Target, an HTH gntR-type domain-containing protein: MGDHLNLIISNSSGKPIYEQITAQIKNSILSGELQEGEALPSMRALAKDLRISVITTKRAYEDLERDGFVVTVAGKGCFVAPRNLELMREEQRKRVEQTLEQAVEQAQAASITLEEMQQMLSLLYEEG

Starting design, a 64-residue minibinder: SAENMTIEELFQEAMAIFRAKLAAGDISEDARRQIEHILRLAEAGGDRLYIEALIDLPYMEHGQ

Structure prediction before any mutation:
């Protein structure tokens, strides 16, 4: 599949088509199938391939740019953002949250109160 | 190109195309009803995202 997008649009999913496009392109970027600096298809070419209006691809691309996944370069097209720091920060935050969730579960099983957890966190954060 | 056009400009382009298709009359009865419904909603100021979803239906049913 190399550089091609393999988007699958469903009328039965209940989600607007532009959201389906946005979600699938985000997943392709996160998985590494679309890499930094890679060009997306033009809005009209994608609309033609998916048999939808260009209005819908325009909205999808605007949402991707608003969320930091792509950049539009006037006269050149739309490209995967050159540095996706927002995604990297989000992934690190999710890892911290997962670790905290496990700690909370263990603390609750041991009847450790929220106040005690906060005191533990404060001490640990300052020691690190 | 579409990258340089606003959503409103693209929407008005689609409405102009639909009006031209009605005037030419070389479309199926189902397509005519769908287009007339879309144009009525656009003139009445209906929800834009809903109208845009309706625009996608003719393309998906009839191809390119």

The site combines basic target residues (Arg44, Lys58, Arg59), hydrophobic ones (Ile17, Met43, Ile52, Val54, Ile55) and the hydroxyl groups of Ser53 and Thr56. The binder meets it with its N-terminal loop and helices 1 and 3. Every structure and effect described here is computed, not measured.

Each round mutates the best binder so far, the incumbent, and is compared with it. Mutated residues always belong to the binder.

## Round 1: Glu13Gln and Gln64Tyr

Glu13, in helix 1, forms a salt bridge with target Arg44, while the C-terminal Gln64 has no lasting partner. Predicted affinity falls sharply, and the starting design stays. The variant cannot be placed reliably on the target, so the lost charge and the added ring cannot be judged separately.

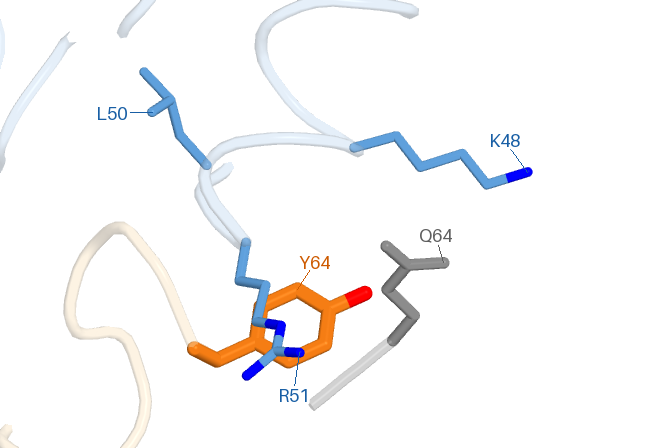
Gln64Tyr overlaid on the earlier pose near target Lys48, Leu50 and Arg51, with the old side chain gray, the new one orange and target residues blue. Only one of the repeated predictions is pictured each time, with dashes for its possible hydrogen bonds; the text goes by what most predictions agree on, which may be fewer bonds.

## Round 2: Leu49Pro and Asp56Glu

In helix 3, Leu49 rests against target Arg59. Asp56 touches target Ile17 and Ile52 and hydrogen-bonds to Ser53 and Thr56. The pair brings a steep fall in predicted affinity and is dropped.

Pro49 loses hold of the target. Glu56 still bonds to Thr56 and the Ser53 backbone but leaves both isoleucines, and binder Met60 loses its backbone bond to target Arg51. Proline may distort the helix, or glutamate may be too long.

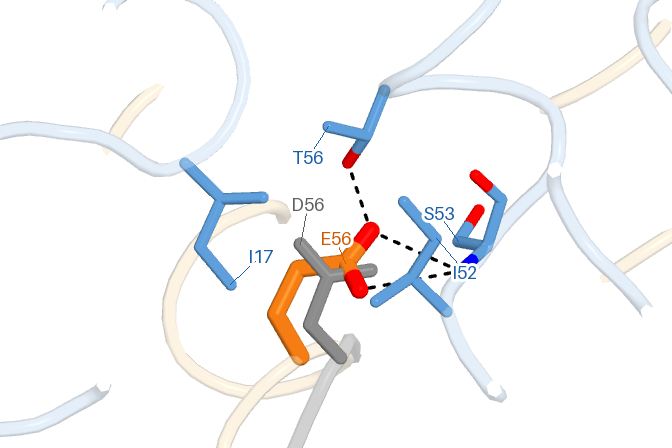
Asp56Glu with target Ile17, Ile52, Ser53 and Thr56.

## Round 3: Asp56His

Asp56, the hydrogen-bond partner of target Ser53 and Thr56, now changes alone. Predicted affinity falls a long way, and the aspartate stays. No dependable pose emerges. A bulky, largely neutral ring probably cannot replace a compact carboxylate accepting bonds from these closely spaced donors.

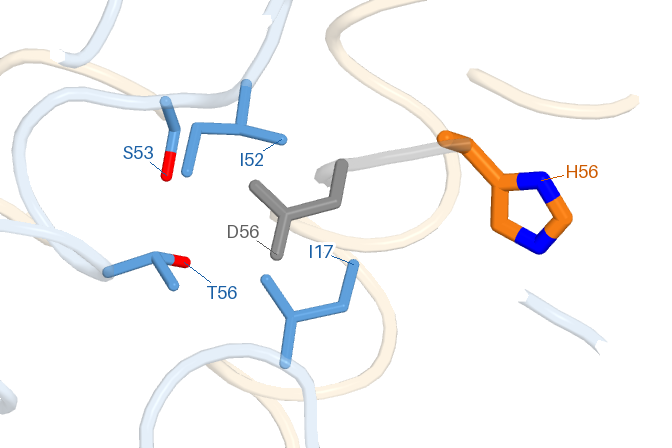
Asp56His overlaid on the earlier pose, with target Ile17, Ile52, Ser53 and Thr56.

## Round 4: Ile17Glu and Arg48Gln

The binder's Ile17, in helix 1, makes no persistent contact, and Arg48, in helix 3, only grazes target Arg59. Predicted affinity rises, and this variant becomes the incumbent.

Glu17 stays off the interface and Gln48 remains marginal. Binder Ala2 and Asp56 lose hydrogen bonds to target Lys58 and the Ser53 side chain, respectively, and binder Ile7 leaves target Ile55, so contacts do not explain the gain. A more negative binder may suit this basic site, but neither mutation is isolated.

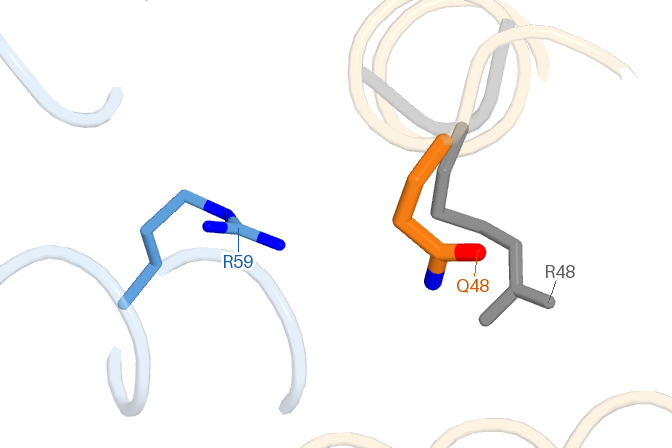
Arg48Gln beside target Arg59.

## Round 5: Ala14Ile and Gln48Glu

Ala14, in helix 1, brushes target Ile55, as Gln48 does target Arg59. A large fall in predicted affinity leaves the incumbent in place. The complex is too uncertain to read. Branched isoleucine may crowd a space suited to alanine, although the new charge could also be responsible.

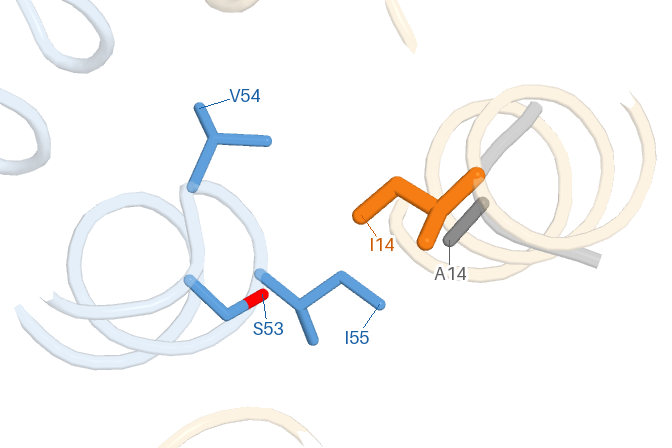
Ala14Ile near target Ser53, Val54 and Ile55.

## Round 6: Glu52Pro

Glu52, in helix 3, lies against target Ile55 and forms a salt bridge with Arg59. With proline, predicted affinity falls heavily, and the mutation is discarded. No trustworthy binding mode is found. Proline removes the charge and lacks the amide hydrogen a helix needs, and both may matter.

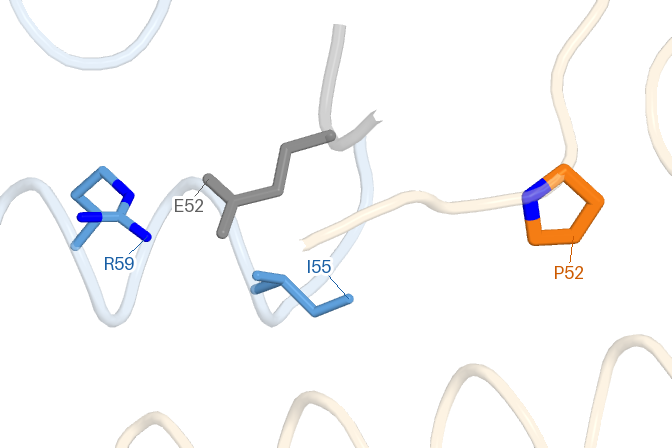
Glu52Pro overlaid on the earlier pose, with target Ile55 and Arg59.

## Round 7: Leu10Tyr

Leu10, in helix 1, sits against target Val54 and Lys58. Predicted affinity falls far below the incumbent's, so leucine is kept.

Tyr10 reaches the same partners, and binder Asp56 regains its bond to target Ser53, but binder Ala2 and Glu3 both lose target Met43. The larger ring seems to push the N-terminal loop aside.

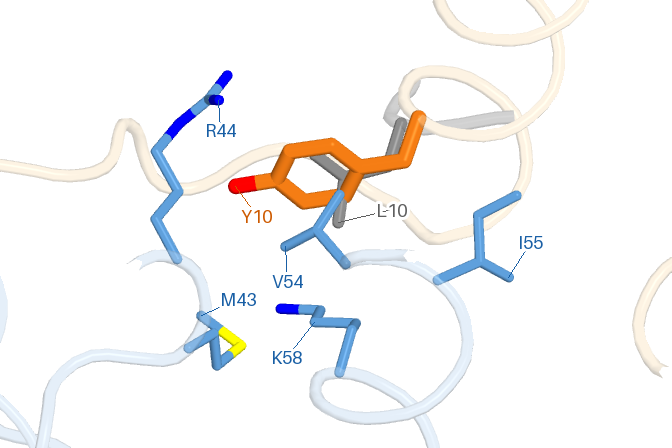
Leu10Tyr among target Met43, Arg44, Val54, Ile55 and Lys58.

## Round 8: Glu3Tyr

Glu3, in the N-terminal loop, touches target Met43 and hydrogen-bonds to its backbone, while its own backbone bonds to target Lys58. Predicted affinity falls, and Glu3 stays. Tyr3 still touches Met43 but makes neither bond. Accommodating the ring may pull the loop's backbone away from Lys58.

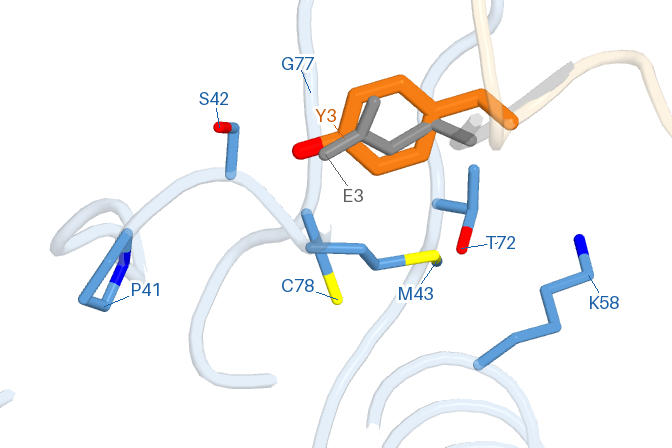
Glu3Tyr near target Met43, Lys58 and Thr72.

## Round 9: Glu13Gln

This time Glu13, the salt-bridge partner of target Arg44, is mutated alone. Predicted affinity is about level, and the incumbent stands.

Gln13 only skims Arg44, and binder Ala2 loses contact with it, so the bridge appears dispensable. That points to Gln64Tyr or the combination in round 1, though the background differed.

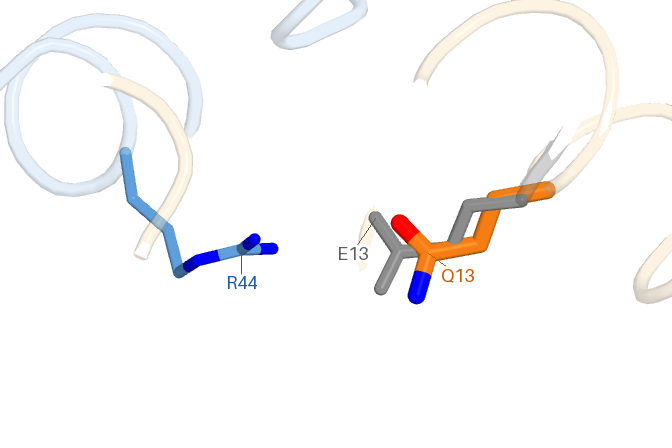
Glu13Gln beside target Arg44.

## Round 10: Leu57Gln

Leu57 lies in helix 3 without a regular partner on the target. The mutation makes predicted affinity rise and is carried forward.

Gln57 is also out of contact, but the backbone of binder Ala2 regains its bond to target Lys58. The effect looks indirect: a polar residue may suit this part of the binder's fold better.

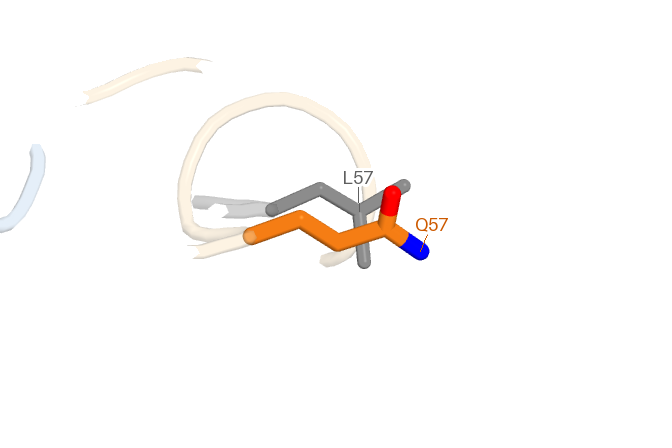
Leu57Gln, with no target residue close enough to draw.

## Round 11: Glu3Leu and Phe11Trp

Glu3 contacts target Met43 and Lys58, and Phe11, in helix 1, leans on target Ile55. Together the mutations make predicted affinity fall, and neither is kept.

Leu3 retains the backbone bond to Lys58 but trades Met43 for target Thr72 and Gly77. Trp11 hardly reaches Ile55. Either larger-scale loop movement or a poorly fitting indole could be responsible.

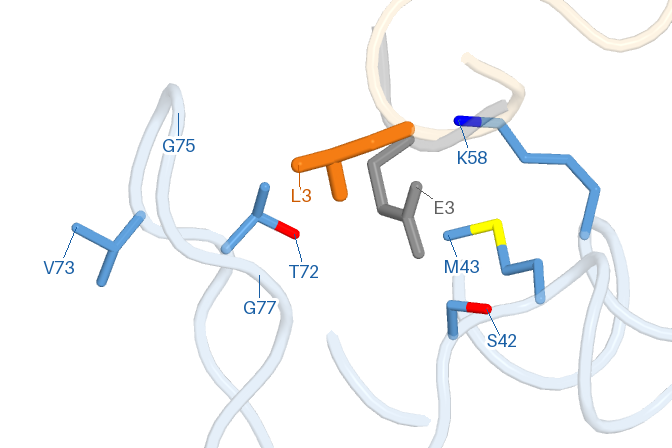
Glu3Leu near target Met43, Lys58, Thr72 and Gly77.

## Round 12: Ile7Asp

Ile7, in helix 1, nestles against target Lys58, Arg59 and Glu62. Predicted affinity falls drastically, so isoleucine remains. The variant has no convincing placement. Despite the nearby positive charges, this position probably needs nonpolar bulk against the hydrocarbon stems of those side chains, and Glu62 may repel aspartate.

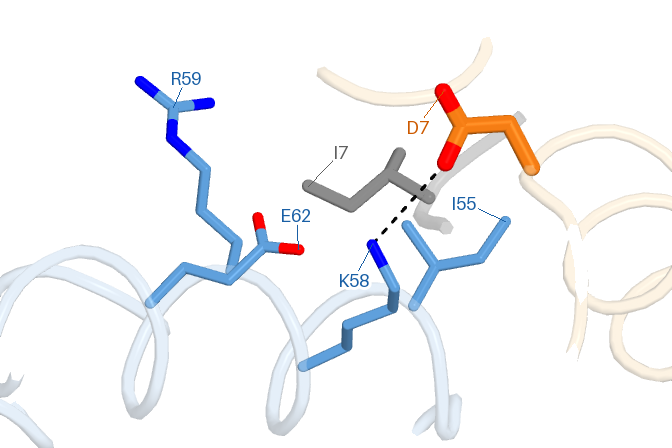
Ile7Asp with target Ile55, Lys58, Arg59 and Glu62.

## Round 13: Pro58Tyr

Pro58, in helix 3, makes only glancing contact with target Asn11. Here predicted affinity rises, giving a new incumbent.

Tyr58 has no consistent partner, but binder Tyr59 regains target Ile52 and Ser53, and binder Met60 regains Asn11. Removing proline plausibly regularizes the helix and seats these neighbours better.

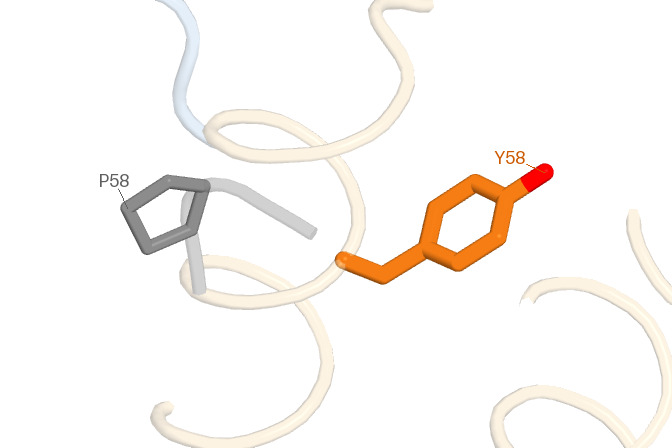
Pro58Tyr with the old binder overlaid on the new pose and no target residue close enough to draw.

## Round 14: Met60Leu

Met60, in helix 3, touches target Asn11, Ile17 and Ile52 and shares a backbone hydrogen bond with Arg51. Predicted affinity hardly moves, and methionine is retained. Leu60 lies against Asn11, Arg51 and Ile52 but loses Ile17 and the bond, suggesting that neither is essential.

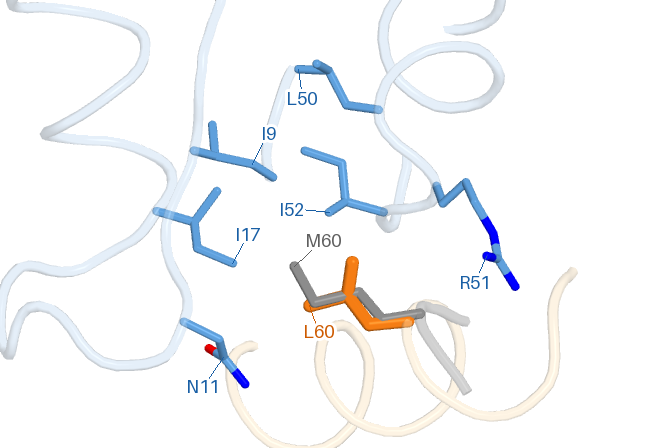
Met60Leu among target Asn11, Ile17, Arg51 and Ile52.

## Round 15: Glu3Ala

Glu3, which engages target Met43 and Lys58, is trimmed to alanine. There is no clear change in predicted affinity or any change of incumbent.

Ala3 gives up Met43 but keeps the backbone bond to Lys58. Since tyrosine did the reverse and fared worse, backbone placement seems to matter more than the glutamate side chain.

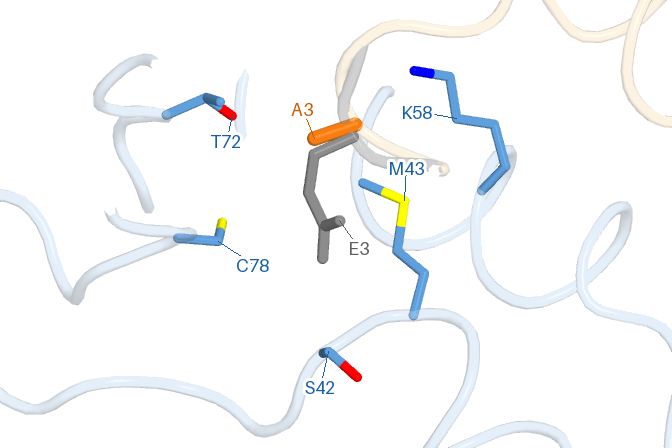
Glu3Ala near target Ser42, Met43 and Lys58.

## Round 16: Met60Asn

A shorter, polar residue replaces Met60, which covers target Asn11, Ile17 and Ile52. Predicted affinity holds steady, and the incumbent is kept.

Asn60 gives up that packing but hydrogen-bonds with target Arg51, while binder Gln64 swaps a bond to the target's Ala47 backbone for contact with Lys48. This position apparently accepts either packing or polar contacts.

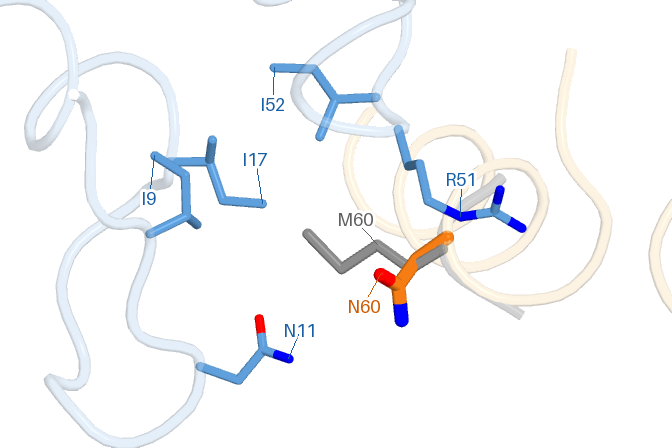
Met60Asn among target Asn11, Ile17, Arg51 and Ile52.

## The final design

The best design overall comes from round 13: SAENMTIEELFQEAMAEFRAKLAAGDISEDARRQIEHILRLAEAGGDQLYIEALIDQYYMEHGQ

It carries Ile17Glu, Arg48Gln, Leu57Gln and Pro58Tyr. Its modelled interface is confident, and its predicted affinity is far above the start's, although none of the four new residues makes a substantial target contact.

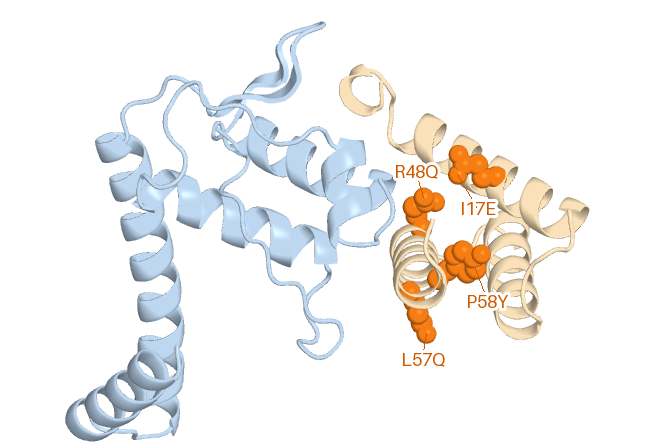
The final complex, with the target pale blue, the binder pale orange and the mutated side chains as orange spheres.

## What this target wants

The predictions favor aliphatic side chains at binder positions 7 and 10, against target Lys58 and its neighbours. In helix 3 they favor a compact aspartate at 56 for target Ser53 and Thr56, and glutamate at 52 for Arg59, though only proline was tried there. Binder Phe11, Leu49 and Tyr59 add packing, but none was mutated alone.

The binder's N-terminal backbone is best kept within reach of target Lys58. Positions 13 and 60 tolerate the substitutions tried singly, and position 3 accepts alanine. Away from the main contacts, the predictions favor Gln57, Tyr58 and the pairing of Glu17 with Gln48. They argue against proline in helix 3, aspartate at 7, and bulky rings at 3, 10 and 56.